A minibinder against a Mucilaginibacter amino-acid N-acetyltransferase

Target sequence: MKIENAANYRDEVIGLLATENLPVADLPLNLNNFLVALQNNEVIGVAGLEVYGTGALLRSLAVHAAHRGQGIADQLLQNISALGSLKGINELYLLTETAPAYFEKKGFVNITRAEVPAGVQQSSEFSHVCPQSAIVMKKII

Starting binder sequence: DEEYFLEKAKAKLKEISGDIEILSAIDVEDKDGNPVLLVTVKDRERGDNYTRQFVFYADTFELEELR

A model of the two together, with the target as the first chain:
Amino acid sequence: MKIENAANYRDEVIGLLATENLPVADLPLNLNNFLVALQNNEVIGVAGLEVYGTGALLRSLAVHAAHRGQGIADQLLQNISALGSLKGINELYLLTETAPAYFEKKGFVNITRAEVPAGVQQSSEFSHVCPQSAIVMKKII
Amino acid sequence: DEEYFLEKAKAKLKEISGDIEILSAIDVEDKDGNPVLLVTVKDRERGDNYTRQFVFYADTFELEELR
């Protein structure tokens, strides 16, 4: 298993996200801020950033169901956080309905939507794609 | 060439520590759009599970450690 940039894997990323019932219609035109996990040349995981100044939305974190429990999400998160730091990001934000405990273990804390920077709030995920019941979390990186 | 770029990064990493294992090396862009290599290593001189992350710049051949 290896982590790569997602630039040449758009169709495979869309396929994985659709299988996991995650949004695909609002993916950026280029995936320069996305990473994929590959096994046997198959995309088995993905994570992405949307950059808004010094804050970024962490989105589209998914691992293929057959490959879960092997630390792939941890590796994706570690590398997407490093990519964020490389791009001058100080704070990661995310929305989650199902995994707040996982992200809490990774150093994210629950915050209110009002605490999210205006640029991040203008993202599709915050404005209309994710339900209002989704938990907002933040990590300083 | 990606193989050439990676071999230069390995050489620089060996100057920093004598016992480095590369866990990942990812072609990405920095904040200015410049191509760089994002490298995660295990540095056994610092500990069995001590990981470090670096950026290797193609134009200068310099390593910069990430926090």

The site on this acetyltransferase combines a helical face (Q78, N79, A82, L83, S85, L86 and K87), the strand residues I3, E4, N5 and L35, and the loop residues N32, N90 and I141. The 67-residue binder approaches it mainly with a β-sheet. All structures and binding effects described here are predicted, not measured. Each trial alters the working design, the best one so far, and is compared with it. Substitutions always refer to the binder.

1. With T51I and Q53N, both in strand 3, computed binding goes up. T51 only grazes target Q78, whereas isoleucine rests against it, plausibly using the hydrocarbon part of the glutamine. Q53 brushes target Q78, N79 and A82, while the shorter asparagine settles on A82. Binder L66 also shifts from A82 to L86. A closer fit to the helix may explain the gain, and both substitutions enter the working design.

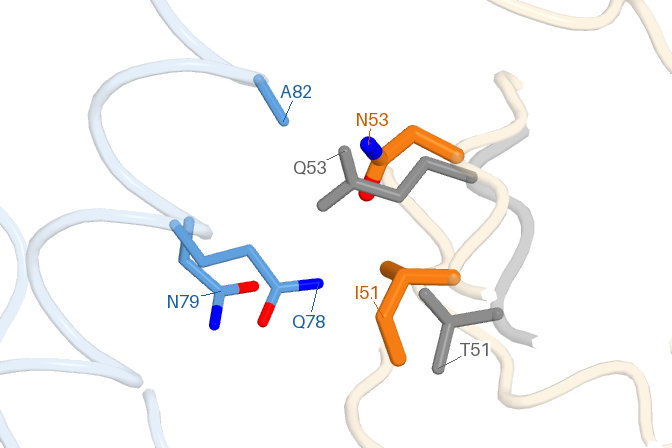
Q53N and T51I near target Q78, N79 and A82, with old side chains gray, new ones orange and target residues blue. These views use one predicted model apiece and draw its polar contacts as dashes; the text goes by what most predictions agree on, which may be fewer bonds.

2. D27T and E29N in strand 1, with L38S in strand 2, send computed binding sharply down. Beforehand, D27 lies lightly against target N5, E29 has a backbone hydrogen bond with K87, and L38 covers A82 and L83. The variant cannot be placed reliably, so its contacts are unknown. A small polar serine over that nonpolar patch is one likely liability. The working design stands.

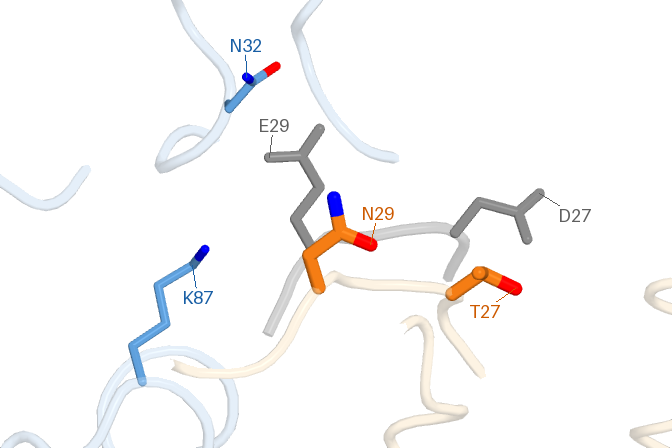
E29N and D27T, shown with target N32 and K87.

3. Computed binding goes down with I26W in strand 1 and R67Y at the C-terminus. I26 nestles among target I3, E4, N5, L35 and N79. Tryptophan stays there, reaches L83 and hydrogen-bonds to N79, while binder T40 loses its own bond to N79. Tyrosine gives up the arginine's hydrogen bonds to target N90 and the I141 backbone and finds no lasting partner. Either crowding or the lost terminal contacts could be responsible, and neither substitution is kept.

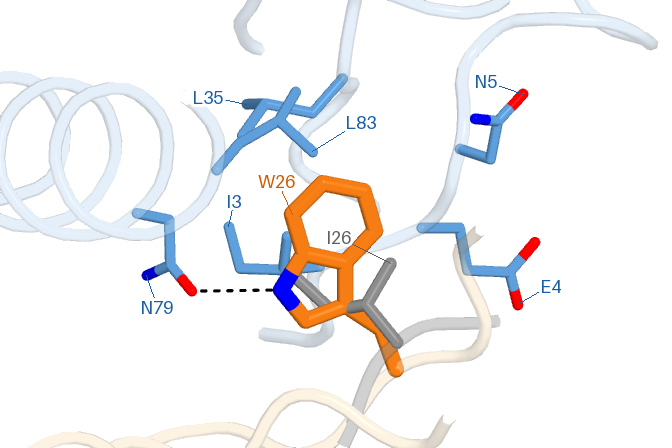
I26W among target I3, E4, N5, L35, N79 and L83.

4. V28F in strand 1 and I51S in strand 3 bring computed binding down steeply. V28 touches target L83, and phenylalanine spreads onto N5, L35 and L86 as well. Serine exchanges the isoleucine's packing against Q78 for a hydrogen bond, and the bond from binder T40 to N79 disappears. The ring may be too bulky, or the new bond may not repay the lost nonpolar cover. Both are discarded.

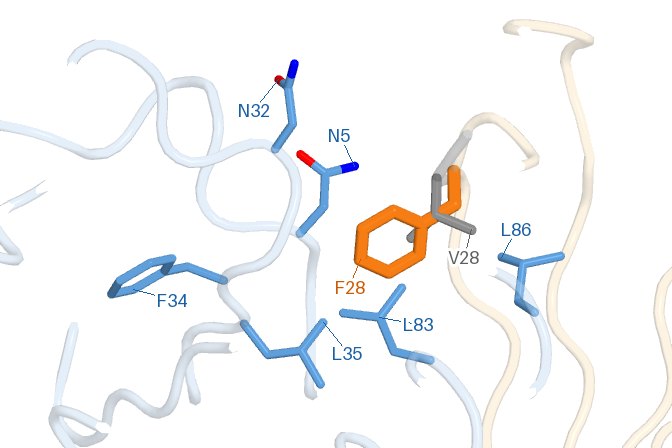
V28F with target N5, N32, F34, L35, L83 and L86.

5. For T40V in strand 2 and R67K at the C-terminus, computed binding goes up. Valine is shaped like threonine but lacks the hydroxyl, so the hydrogen bond to target N79 gives way to faint contact with N79 and A82. Lysine preserves the bond to N90 and lies against I141 instead of bonding to its backbone. The threonine's bond thus appears dispensable, though the contacts do not show where the gain arises. Both are carried forward.

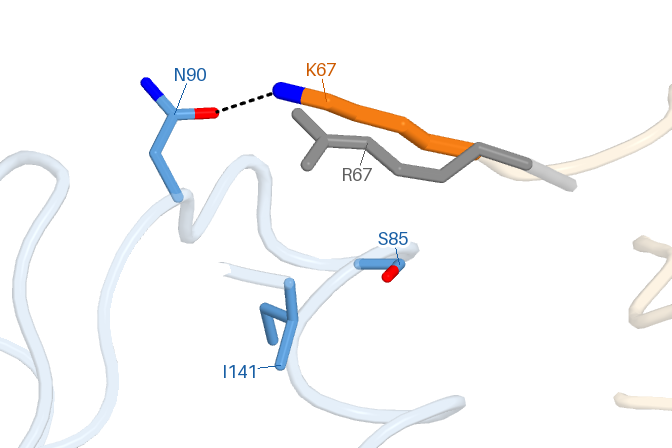
R67K beside target S85, N90 and I141.

6. E2K, E7A and A11E all fall in helix 1, and computed binding goes up. None of the original residues holds a persistent contact with the target, nor do A7 and E11. The new lysine, however, forms a salt bridge with target E4. Replacing a negative charge with a positive one near this acid is the most visible explanation, although effects on the binder's own helix cannot be excluded. All three join the working design.

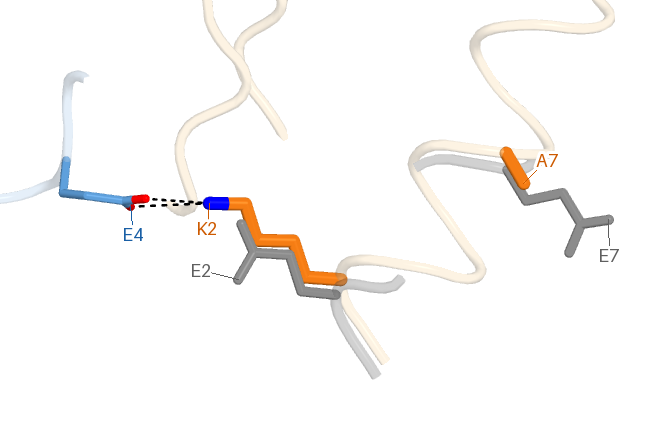
E2K and E7A, shown with target E4.

7. Computed binding goes far down with E29K in strand 1, V55W in strand 3 and L66Q in the terminal loop. The backbone hydrogen bond with target K87 survives, but lysine brings a like charge into its neighborhood. Tryptophan extends the valine's contact with L86 to S85, while glutamine leaves the leucine's place on S85 and L86 for A82. Hydrogen bonds appear from binder D27 to N5 and from N53 to Q78, yet seem not to offset the altered packing or charge. The working design is unchanged.

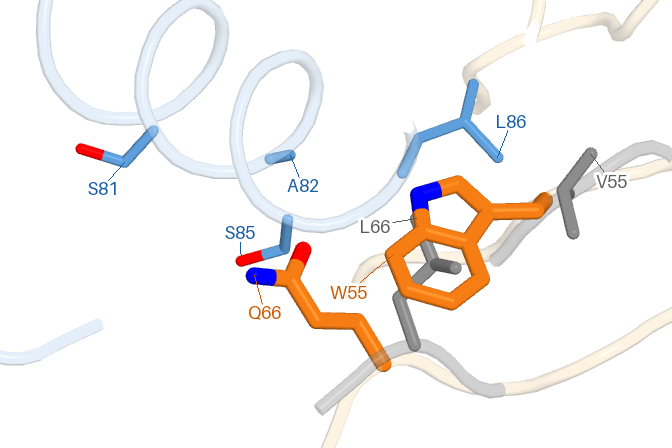
L66Q and V55W near target S81, A82, S85 and L86.

8. With I26V in strand 1 and L38I in strand 2, computed binding goes down. Valine, one carbon shorter, retains target I3 and E4 but loses N5, L35 and N79. I38 keeps the leucine's contacts with A82 and L83 and adds L86. An underfilled space at position 26 is the clearer suspect, though the different branching at 38 may matter too. Neither is retained.

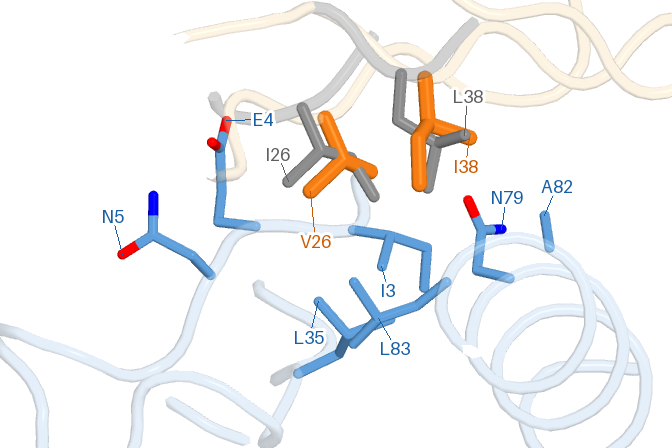
I26V and L38I with target I3, E4, N5, L35, N79, A82 and L83.

9. V36I and L38Y in strand 2, together with L66I in the terminal loop, drive computed binding down by a wide margin. I36 meets target L86 as valine does. Tyrosine keeps A82 but trades L83 for L86, and I66 lets go of S85 and L86. Backbone bonds form to target I3 and L86, while the one with K87 is lost. The sheet appears to shift, perhaps to accommodate the ring. The variant is set aside.

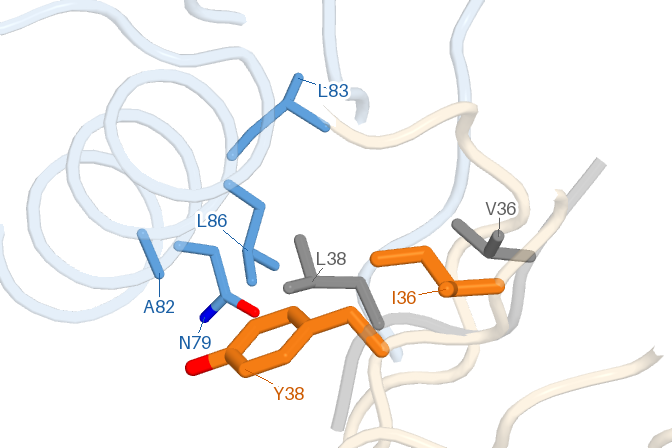
L38Y and V36I facing target N79, A82, L83 and L86.

10. Computed binding goes down heavily for E29M, L38A and V55L, in strands 1, 2 and 3 respectively. In the working design, E29 has its backbone bond with target K87, L38 covers A82 and L83, and V55 touches L86. No dependable arrangement is predicted for the variant. Alanine is nonpolar but probably too short to replace leucine, echoing serine in trial 2, although other substitutions accompany both. Nothing is adopted.

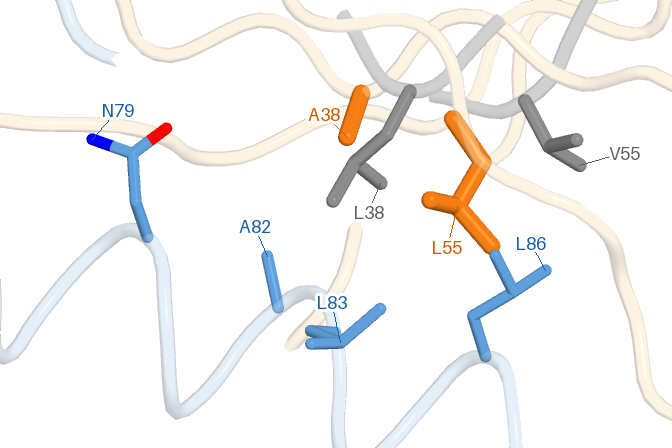
L38A and V55L opposite target N79, A82, L83 and L86.

11. S24Y and D30N in strand 1, with L66M in the terminal loop, take computed binding a long way down. Tyrosine keeps the serine's hydrogen bond to target N79 and also leans on target K2, I3 and N79. N30 only skims L86 and K87, where aspartate sits against L86, and methionine exchanges S85 for A82 while retaining L86. Binder L38 loses L83, N53 loses A82, and D27 approaches the like-charged E4. These disturbances seem to outweigh the added contacts, and the working design remains.

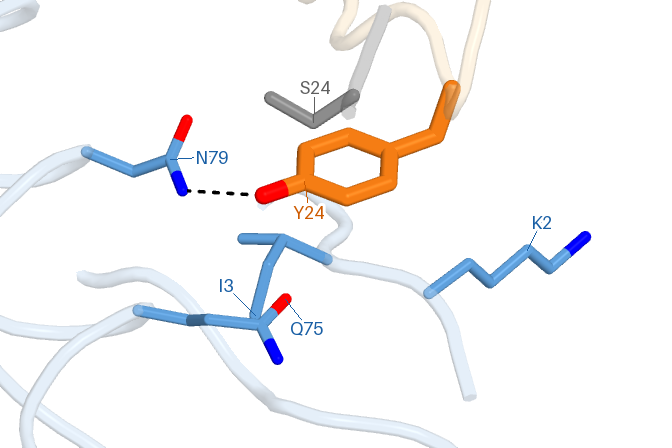
S24Y beside target K2, I3, Q75 and N79.

12. With I26G in strand 1 and V40Q in strand 2, computed binding goes down sharply. Glycine removes the side chain that spans target I3, E4, N5, L35 and N79, and it tends to destabilize strands. Glutamine puts a longer, polar group where valine just reaches N79 and A82. The variant's placement is too uncertain to yield contacts, so a cavity at 26 is only a reasonable guess at the cause. Both are dropped.

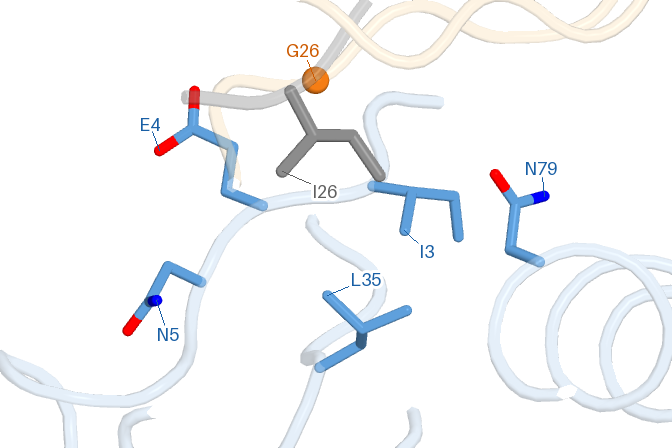
I26G with target I3, E4, N5, L35 and N79.

13. K2E in helix 1 and S24H in strand 1 send computed binding down. Restoring glutamate abolishes the salt bridge with target E4. Histidine lies against I3 and N79 and hydrogen-bonds to Q75, in place of the serine's bond to N79. The result agrees with trial 6 in suggesting value in a positive charge at position 2, but histidine may share the cost. The working design keeps K2 and S24.

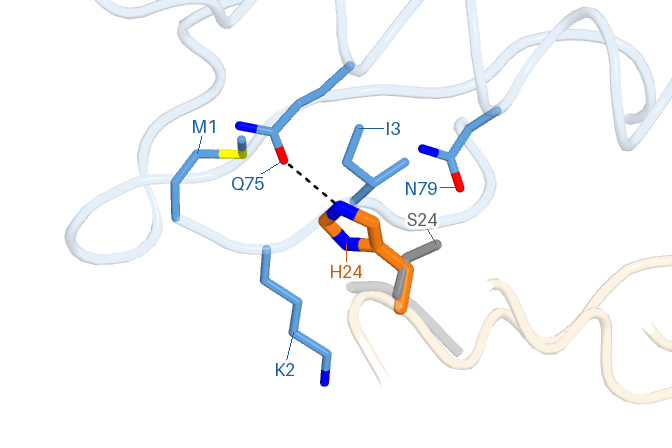
S24H near target M1, K2, I3, Q75 and N79.

14. Computed binding goes steeply down when D30N in strand 1 is paired with L38Y in strand 2. As in earlier trials, asparagine loosens the contact with target L86, and tyrosine leaves L83 for L86 while keeping A82. Binder K31 gains contacts with L86 and G88, but S24 loses N79, I26 loses E4 and V36 loses L86. Such scattered changes suggest a sheet nudged out of position, and neither substitution goes forward.

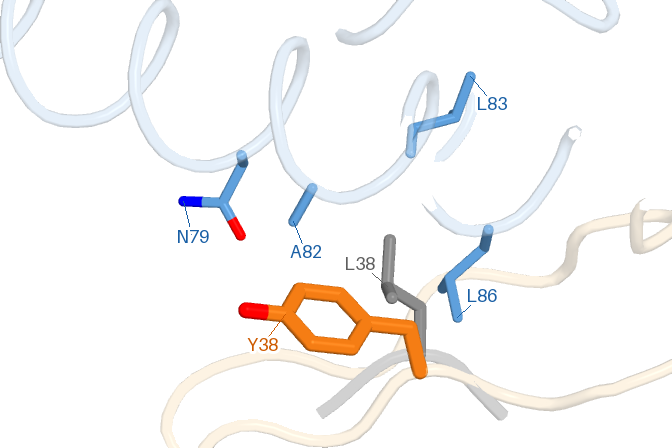
L38Y against target N79, A82, L83 and L86.

15. For K2R in helix 1 and N53R in strand 3, computed binding goes down. R2 maintains the salt bridge with target E4. R53 touches A82 as asparagine does and adds a hydrogen bond to S85, while binder D27 gains a backbone bond with N5. These contacts do not explain the decline, though ordering and desolvating a long, charged side chain can be costly. The working design stays as it is.

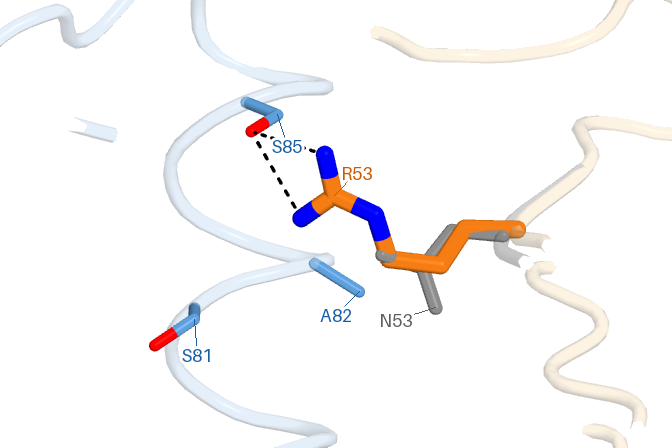
N53R near target S81, A82 and S85.

16. R44K in a loop and E64V in strand 4 leave computed binding about level. Neither position engages the target consistently, before or after. The first substitution conserves a charge and the second removes one, apparently too far from the interface to matter. They are not taken up.

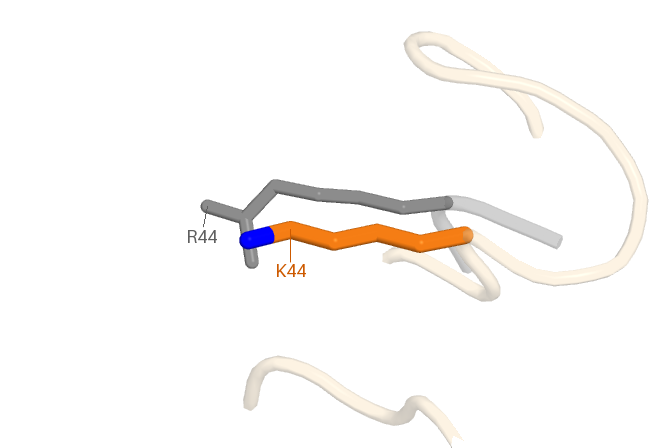
R44K, with no target residue near enough to be drawn.

17. V28F in strand 1 and L66F in the terminal loop bring computed binding far down. F28 adds target N5 to the valine's contact with L83, and F66 adds A82 to the leucine's S85 and L86. Meanwhile binder E29 and K31 lose K87, D30 loses L86, and D27 nears the like-charged E4. The rings may pry the end of strand 1 off the helix, and neither is kept.

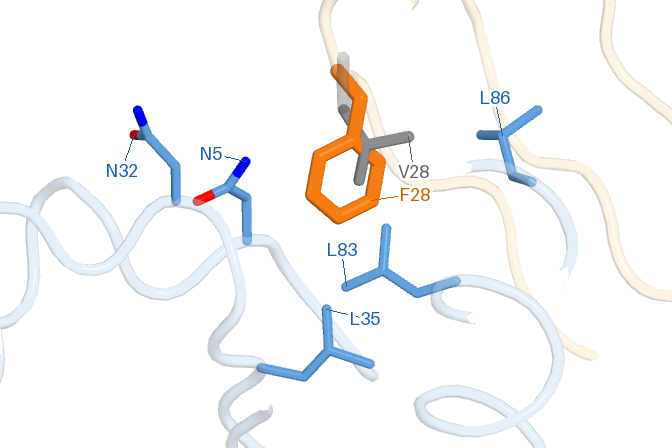
V28F amid target N5, N32, L35, L83 and L86.

The best design overall is the working design from trial 6, carrying E2K, E7A, A11E, T40V, T51I, Q53N and R67K. Its computed binding is far above that of the starting binder, and its interface is predicted with confidence.

Final binder sequence: DKEYFLAKAKEKLKEISGDIEILSAIDVEDKDGNPVLLVVVKDRERGDNYIRNFVFYADTFELEELK

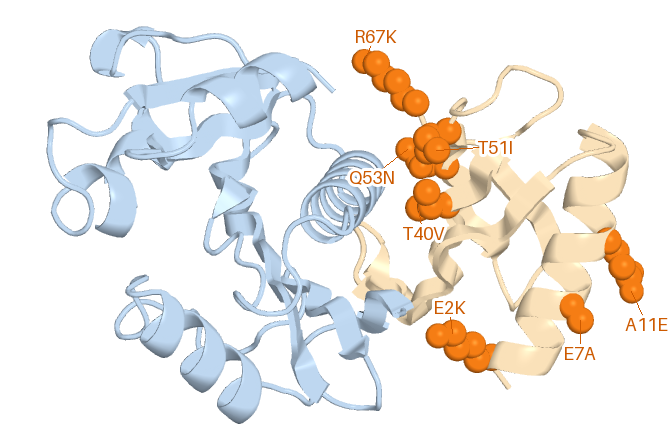
The whole final complex, with the target pale blue, the binder pale orange and side chains that differ from the start as orange spheres.

The predictions favor a sheet of medium-sized aliphatic side chains fitted closely to this target. Binder I26 fills the space among target I3, E4, N5, L35 and N79, L38 covers A82 and L83, and V28 meets L83. V36, V55 and L66 gather around target L86. Every variant that replaces I26 or L38, whether with something larger, smaller or differently branched, has lower computed binding, although each also carries other substitutions.

Around that core, the predictions favor lysine at binder position 2 opposite target E4, a small hydrogen-bonding serine at 24 beside N79, isoleucine at 51 against Q78 and a compact asparagine at 53 over A82. Binder residues 29 to 31 lie along target L86 and K87, and valine at 40 and lysine at 67 are favored as a pair. The changes to avoid appear to be aromatic rings at 26, 28, 38, 55 or 66, shortened side chains at 26 or 38, and extra contacts that come at the expense of the existing fit.